Mutating an antibody Fv against a DUF1922 domain-containing protein

The target was a DUF1922 domain-containing protein from a Candidatus Bathyarchaeota archaeon.

Target sequence: MGSTLIIACTRCGGLFLAADGQKTRTCPYCSTRVDVRKAKQVASAKSAFEASEILRDIKSKKGFSRE

Starting VH and VL, each numbered sequentially: VH: QVQLPESGPRLVKPSETLSLTCSVSGESINNDKYDWTWIRQHPGKGLEWIGNIFQEGFSAYSPSLKTRLTISIDTSKNQFYLRLNSATAADTAVYYCARIDVLRSRRRRTGAFMDVWGQGTTVTVSS VL: DIVMTQSPLSLPVTPGEPASISCRSSQSLLSSNGNNYLDWYLQKPGQSPQLLIYLASNRFSGVPDRFSGSGSGTYFTLKISRVEAEDVGVYYCMQNKELPLTFGQGTKVEIK

This is the structural model for those sequences.
């Protein structure tokens, strides 16, 4: 099953990937153990390849949005 | 020049955990241009993909190994790791780490290939 | 999973002669972007694999021009126009279109 989610950390709001059906994942930014089912799902894709590119695009747009 | 030496115990007892380190030198592993991968090769056999590690340490695994496998990254040490639980003799192989150069056009993945390989490390699982 | 099948599995050659290896995939490797997600690797005796060809037909940096790749969809060919002694080893095709990544069985090229 290849679905991959982009979720927001419940504590810091940072965006990262999780496998569909994964129960928890540690936020790579603040180290909070995030319940994947309860986290806001920002996007999803059929594969990790596609999800990784979507996340990269979202982060790239954030880099241009403030100052 | 980028190099990817693999390291770890050469002999692992059955039922124990096989643990390997890939040390990346010559560039930062925290680079969104590249993905990182583990490949293995059983004695006298061909190449078998084990898993990839993507942005922020997200990992995708070979279905045949998924239930026993963890791939992780430590950007502060510039290393990524393979952990395979409950080893059996069937896990005896040469293990390679490799860099995946991801090709992109207009912010889309248009290809990828393994352009830098480690030298390989032999792991034997035996009593 | 996409199954990759190479032929032949063993290829004895005489130096100076051409060699050809085929790779067939159980599903199309052609993407809507027009690229074929098929790579070729060479593993020389006692060495790690090294990249030869990516996206079916592009030679990687430093690869001699006697190596060429062609094909599309489900059938691909690697050709060596004039085999040299240093070309011995096992050649693998690999698909990088979808996970799990899969390799062909390998073709062992050796001098007669």
């Amino acid at each position: 099953m290849g679905s991959t989610l982009i979720i927001a950390c419940t504590r810091c709001g940072g965006l990262f990937l999780a496998a569909d059906g994964q129960k928890t994942r540690t936020c790579p930014y603040c180290s909070t153990r995030v319940d994947v089912r309860k986290a806001k799902q920002v996007a999803s894709a059929k594969s990790a390849f596609e999800a990784s590119e979507i996340l990269r695009d979202i982060k790239s747009k954030k880099g241009f949005s403030r100052e | 020049q980028v190099q990817l030496p693999e390291s770890g115990p050469r002999l692992v007892k059955p039922s124990e955990t096989l643990s390997l380190t890939c040390s990346v030198s010559g560039e930062s592993i925290n680079n969104d241009k590249y993905d990182w991968t583990w490949i293995r090769q059983h004695p006298g056999k061909g190449l078998e993909w084990i898993g990839n590690i993507f942005q922020e340490g997200f990992s995708a695994y070979s279905p045949s190994l998924k239930t026993r496998l963890t791939i992780s990254i430590d950007t502060s040490k510039n290393q990524f790791y393979l952990r395979l639980n409950s080893a059996t003799a069937a896990d005896t192989a040469v293990y390679y780490c490799a860099r995946i150069d991801v090709l992109r056009s207009r912010r889309r993945r248009t290809g990828a290939f393994m352009d830098v390989w480690g030298q390989g490390t032999t792991v034997t699982v035996s009593s | 999973d996409i199954v990759m099948t190479q032929s032949p599995l063993s290829l004895p050659v005489t130096p100076g002669e051409p060699a050809s290896i085929s790779c067939r995939s159980s599903q199309s490797l052609l993407s809507s972007n027009g690229n074929n997600y098929l790579d070729w690797y060479l593993q020389k005796p006692g060495q790690s694999p090294q990249l030869l060809i990516y996206l079916a037909s592009n030679r990687f940096s430093g690869v001699p021009d006697r190596f060429s790749g062609s094909g599309s969809g489900t059938y691909f060919t690697l050709k060596i126009s004039r085999v040299e002694a240093e070309d011995v080893g096992v050649y693998y095709c690999m698909q990088n279109k979808e996970l799990p990544l899969t390799f062909g069985q390998g073709t062992k090229v050796e001098i007669k």

Every structure, gain and loss described here was a computational estimate rather than a measurement.

The first variant had isoleucine in place of VH Phe54 and tyrosine in place of VH Phe58, and it scored below the starting design. These CDR-H2 rings had covered separate patches: Phe54 lay on target Ala48, Phe49 and Ser52, and Phe58 on target Thr4, Leu17, Ala18 and Ala19. The variant could not be placed reliably, so a poor fit of the branched chain or the added hydroxyl was only a guess. The start remained the baseline.

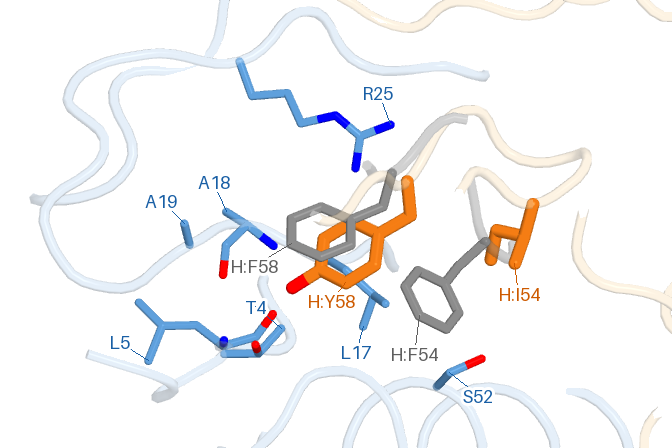
VH Phe54 to isoleucine and Phe58 to tyrosine, overlaid on the earlier pose near target Leu17, Ala18 and Ser52, with old side chains gray, new ones orange and target residues blue. Only one of the repeated predictions is pictured each time, with dashes for its possible hydrogen bonds; only those that persist from model to model count as bonds in the text.

With leucine in place of both VH Gln55 and VH Ile100, predicted affinity rose sharply. The glutamine had rested on target Arg56, and its replacement also reached target Leu55. VH Leu100 met target Phe49, where isoleucine had made no lasting contact. VH Asp35 gained a salt bridge to target Arg56, although VH Glu56 lost a hydrogen bond to target Tyr29. Added hydrophobic contact probably helped, and both mutations entered the baseline.

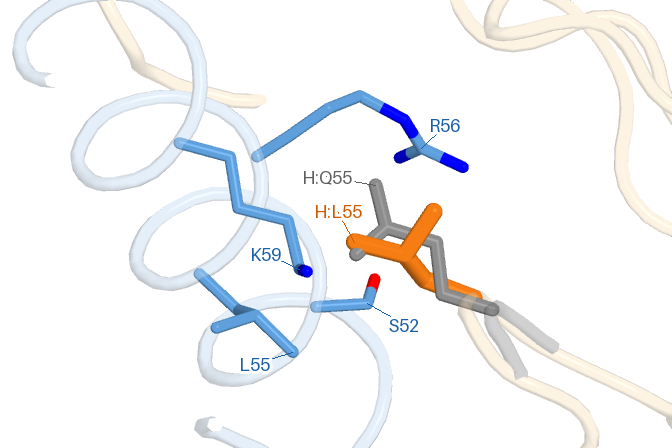
VH Gln55 to leucine, near target Ser52, Leu55, Arg56 and Lys59.

Aspartate in place of VH Glu56, with glutamate in place of VH Phe58, came out far behind in the prediction. Glu56 had lain against target Pro28 and Tyr29 and paired with target Lys59. No dependable pose emerged, but swapping a ring for a charge beside target Leu17 and Ala48 was plausibly costly.

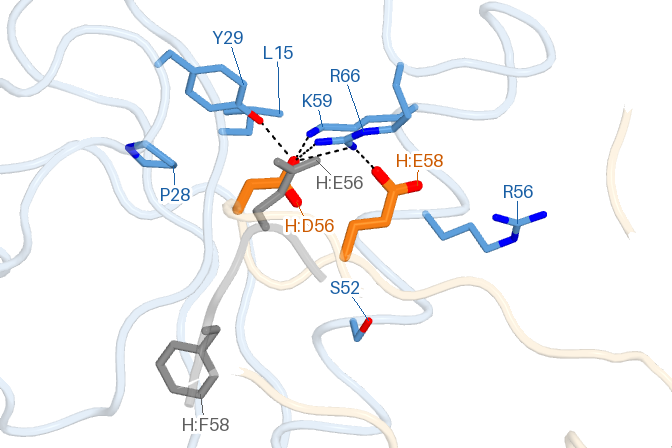
VH Glu56 to aspartate and Phe58 to glutamate, with target Pro28, Tyr29, Arg56 and Lys59.

In CDR-H3, methionine in place of VH Arg104 and tryptophan in place of VH Arg109 were computed to be strongly unfavorable. The arginines had formed salt bridges with target Glu53 and Glu50, respectively. The new arrangement was uncertain, but neither neutral side chain could have supplied that charge pairing.

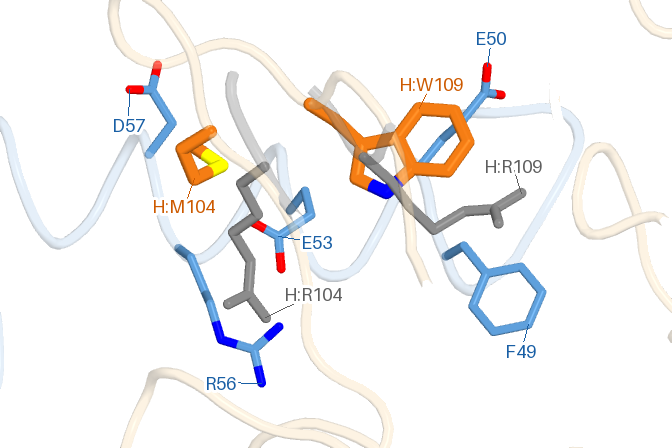
VH Arg104 to methionine and Arg109 to tryptophan, near target Phe49, Glu50 and Glu53.

Methionine in place of VH Gly57, with glycine in place of VH Arg104, scored far below the baseline. Gly57 had only grazed target Arg25, while Arg104 had leaned on target Glu53 and Arg56. Without a trustworthy pose, crowding at one site and a lost salt bridge at the other both remained possible causes.

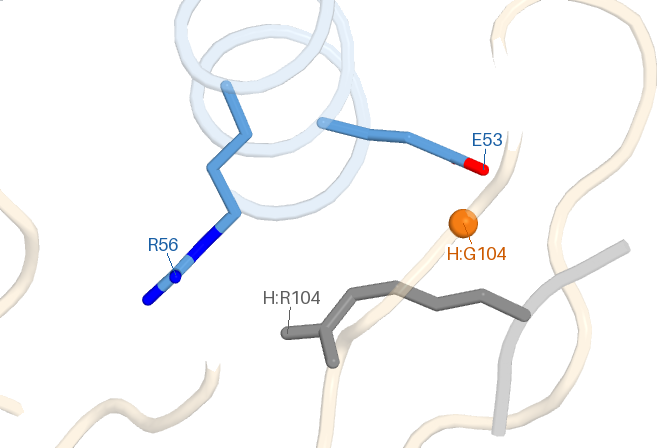
VH Arg104 to glycine, beside target Glu53 and Arg56.

Next came leucine in place of VH Phe54 and glycine in place of VH Glu56, and the pair came out far ahead in the prediction. Leu54 kept target Ala48 and Ser52 but let go of Phe49. Gly56 gave up the salt bridge to target Lys59 and formed a backbone-to-backbone hydrogen bond with target Leu17. The antibody shifted, bringing VH Asn30, Asp32 and Tyr34 to target Tyr29, Lys59 and Arg56, respectively, while VH Leu100 left target Phe49 and VH Arg104 left target Glu53. The smaller residues may have let the loop settle against the target's strand. This became the baseline.

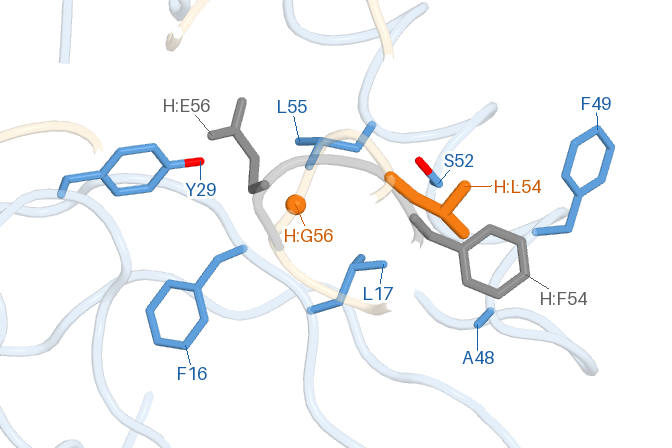
VH Phe54 to leucine and Glu56 to glycine, near target Leu17, Ala48, Phe49 and Ser52.

Predicted affinity fell steeply with leucine in place of VH Asn30 and tryptophan in place of VH Arg107. Asn30 had touched target Tyr29, and Arg107 had lain along target Asp57 and Lys61, forming a salt bridge with the aspartate. Losing that bridge may have mattered, though the variant's contacts were unresolved.

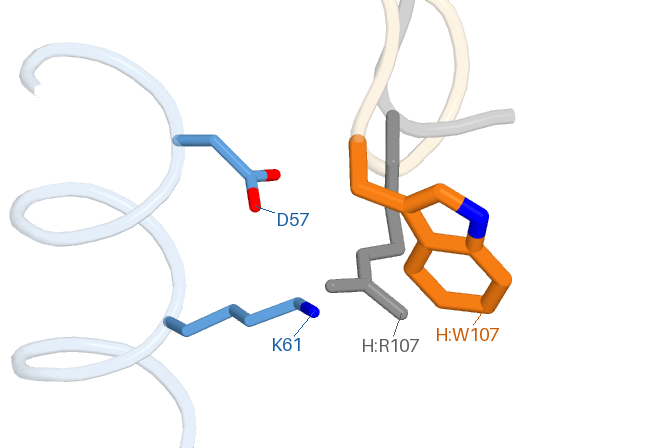
VH Arg107 to tryptophan, beside target Asp57 and Lys61.

Leucine in place of VH Phe58, with serine in place of VH Ala112, scored above the baseline. Leucine retained target Leu17 and Ala48 but shed the ring's contacts with target Thr4, Ala18, Ala19 and Arg25. Neither residue at VH 112 engaged the target steadily, so the contacts did not explain the gain. Both mutations were carried forward.

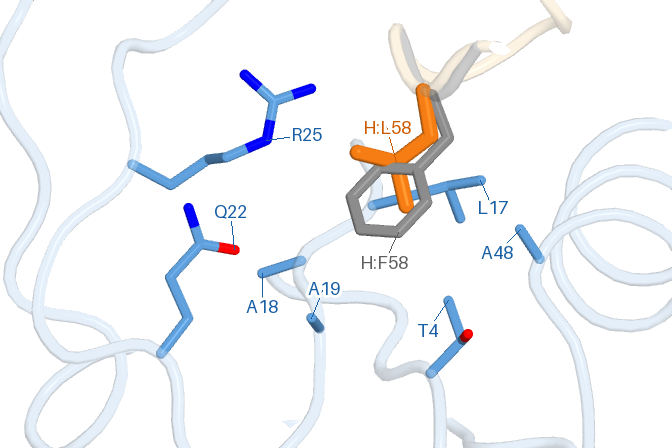
VH Phe58 to leucine, near target Thr4, Leu17, Arg25 and Ala48.

A variant with serine in place of both VH Gly56 and VH Arg107 was computed to be highly unfavorable, and it had no reliable pose. Serine is small but tolerates fewer backbone shapes than glycine, so it may have disturbed the hydrogen bond to target Leu17. The charge facing target Asp57 was also gone.

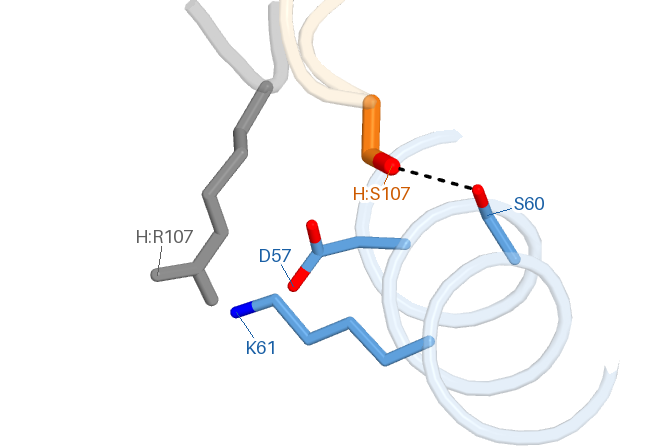
VH Arg107 to serine, near target Asp57, Ser60 and Lys61.

Tyrosine in place of both VH Leu58 and VH Arg107 scored far below the baseline. This put a larger, more polar group where leucine had met target Leu17 and Ala48, and removed a partner of target Asp57. Either could have hurt, and the model left the rings' placement in doubt.

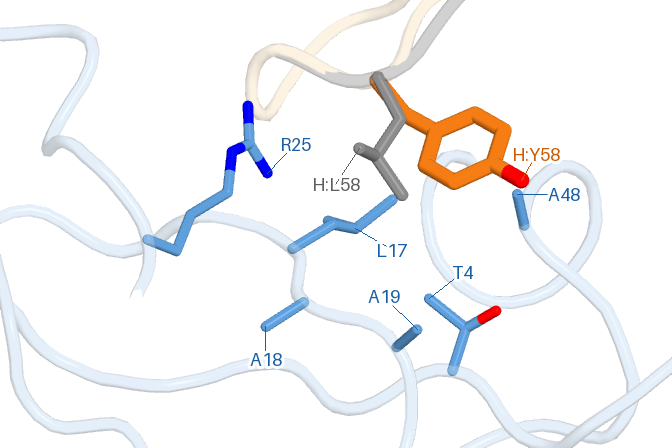
VH Leu58 to tyrosine, near target Leu17, Ala18, Ala19 and Ala48.

With serine in place of VH Asn30 and glycine in place of VH Arg107, predicted affinity fell. Ser30 no longer rested on target Tyr29 and only brushed target Lys59. Gly107 hardly reached target Asp57, having lost the salt bridge and the contact with target Lys61. Thinner contact at both sites probably accounted for the decline.

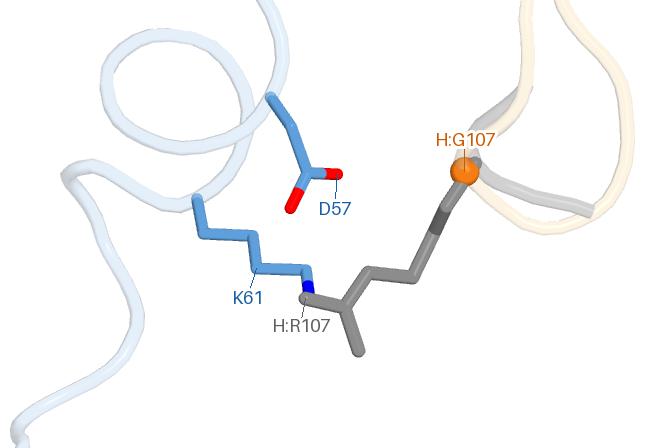
VH Arg107 to glycine, beside target Asp57 and Lys61.

Glutamine in place of VH Leu55 and phenylalanine in place of VH Leu58 restored two starting residues and came out far behind in the prediction. VH Leu55 had nestled against target Leu55 and Arg56, with a backbone hydrogen bond to target Ser52, while VH Leu58 covered target Leu17 and Ala48. No clear pose was found, but the result agreed with the earlier gains involving these leucines.

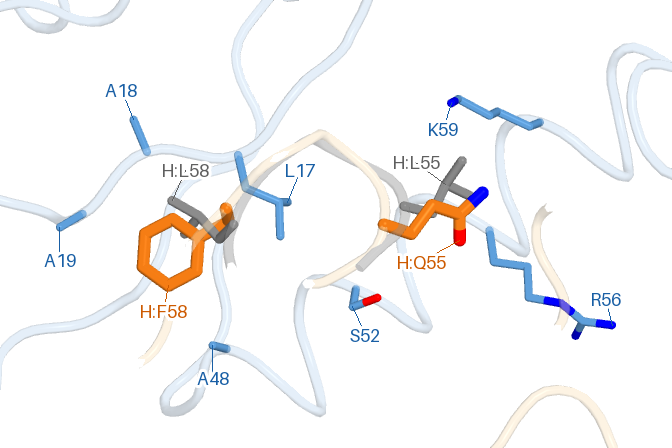
VH Leu55 to glutamine and Leu58 to phenylalanine, near target Leu17, Ala48, Ser52 and Arg56.

Tryptophan in place of VH Lys33, with phenylalanine in place of VH Gly56, made predicted affinity fall sharply. Lys33 had merely skimmed target Arg56, whereas Gly56 had bonded to the backbone of target Leu17. A ring may not have fitted so close to the strand, although the structure was too uncertain to show it.

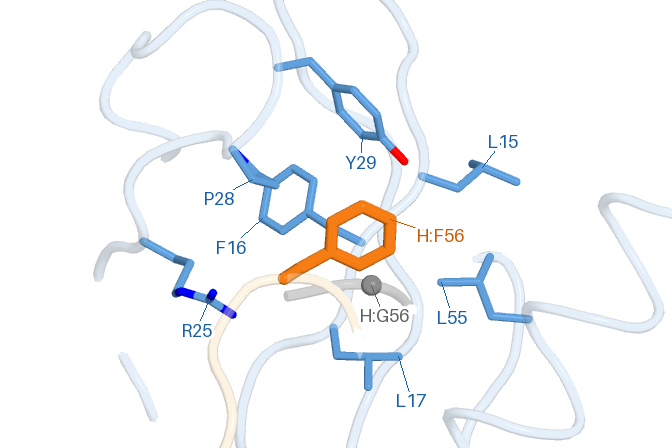
VH Gly56 to phenylalanine, near target Phe16, Leu17, Arg25 and Tyr29.

Leucine in place of VH Gly56 and lysine in place of VH Arg107 scored far below the baseline, without a settled pose. Lysine preserved the charge that had faced target Asp57, which cast suspicion on the loss of glycine beside target Leu17. However, lysine also lacks arginine's reach and hydrogen-bonding geometry.

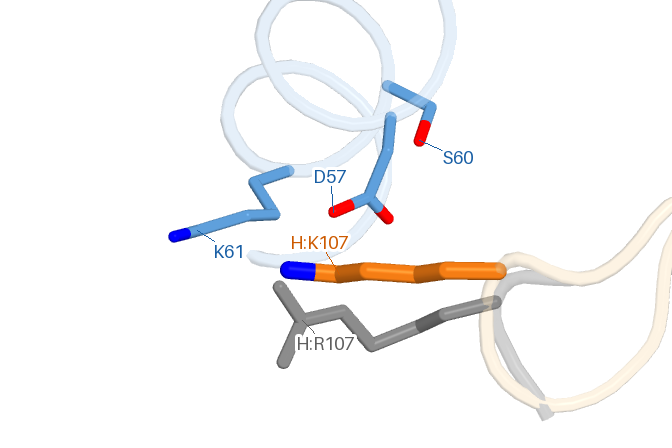
VH Arg107 to lysine, overlaid on the earlier pose near target Asp57, Ser60 and Lys61.

Asparagine in place of VH Leu54, with leucine in place of VH Gly57, was computed to be very unfavorable. Leu54 had sat against target Ala48 and Ser52, and Gly57 had made a backbone hydrogen bond to target Arg25. The new contacts could not be established, but a polar amide may have suited the first site poorly, and bulk the second.

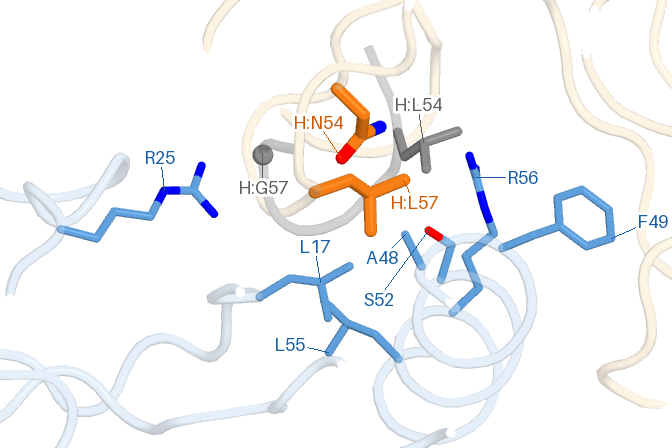
VH Leu54 to asparagine and Gly57 to leucine, near target Arg25, Ala48 and Ser52.

Predicted affinity fell a long way with aspartate in place of VH Tyr34 and asparagine in place of VH Gly57. The old residues had made backbone hydrogen bonds to target Arg56 and Arg25, respectively. Altered loop shapes might have disrupted these, though there was no convincing pose to inspect.

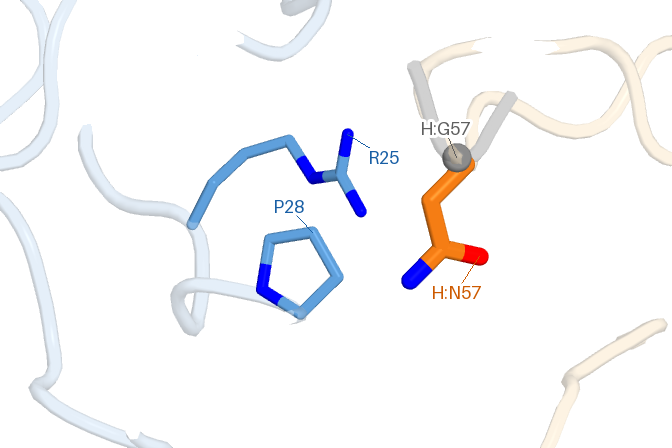
VH Gly57 to asparagine, beside target Arg25 and Pro28.

Glutamate in place of VH Asp32, with leucine in place of VH Gly57, came out far behind in the prediction. Asp32 had touched target Lys59 and made a backbone hydrogen bond to target Arg56. Its charge was kept, so the extra length or the bulk added near target Arg25 seemed likelier causes, but the pose was undetermined.

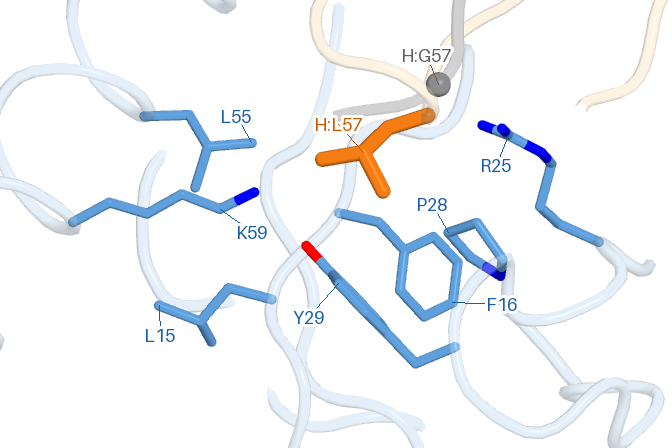
VH Gly57 to leucine, near target Phe16, Arg25, Pro28 and Tyr29.

The best design overall carried leucine at VH 54, 55, 58 and 100, glycine at VH 56 and serine at VH 112. It scored far above the start, and its interface was predicted with confidence.

Final sequences: VH: QVQLPESGPRLVKPSETLSLTCSVSGESINNDKYDWTWIRQHPGKGLEWIGNILLGGLSAYSPSLKTRLTISIDTSKNQFYLRLNSATAADTAVYYCARLDVLRSRRRRTGSFMDVWGQGTTVTVSS VL: DIVMTQSPLSLPVTPGEPASISCRSSQSLLSSNGNNYLDWYLQKPGQSPQLLIYLASNRFSGVPDRFSGSGSGTYFTLKISRVEAEDVGVYYCMQNKELPLTFGQGTKVEIK

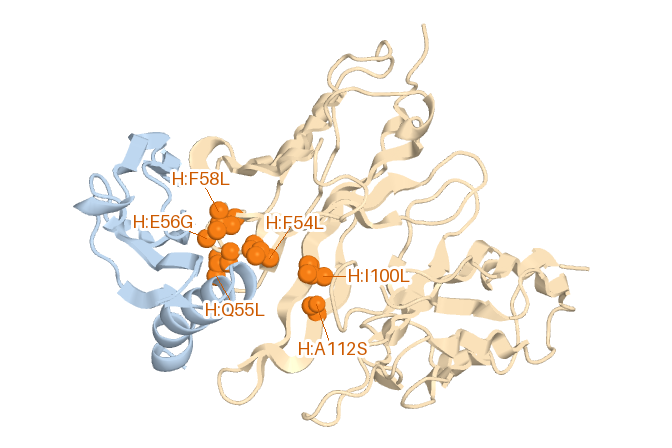
The whole final complex, with the target pale blue, the binder pale orange and side chains that differ from the start as orange spheres.

Because the mutations came in pairs, the preference at any single position remained an inference. The predictions favored a compact CDR-H2, with leucines at VH 54, 55 and 58 against target Leu17 and the helical residues Ala48, Ser52, Leu55 and Arg56. Between those leucines, they favored glycines at VH 56 and 57, making backbone hydrogen bonds to target Leu17 and Arg25.

Around that core, they favored polar and charged partners. VH Asp32, Tyr34 and Asp35 engaged target Arg56, and VH Asn30 and Thr75 met target Tyr29. VH Arg104 and Arg107 paired with target Asp57, and VH Arg109 with target Glu53. In this pose, the predictions argued against adding side chains at VH 56 or 57, trading the CDR-H2 leucines for polar or aromatic residues, and replacing those three arginines.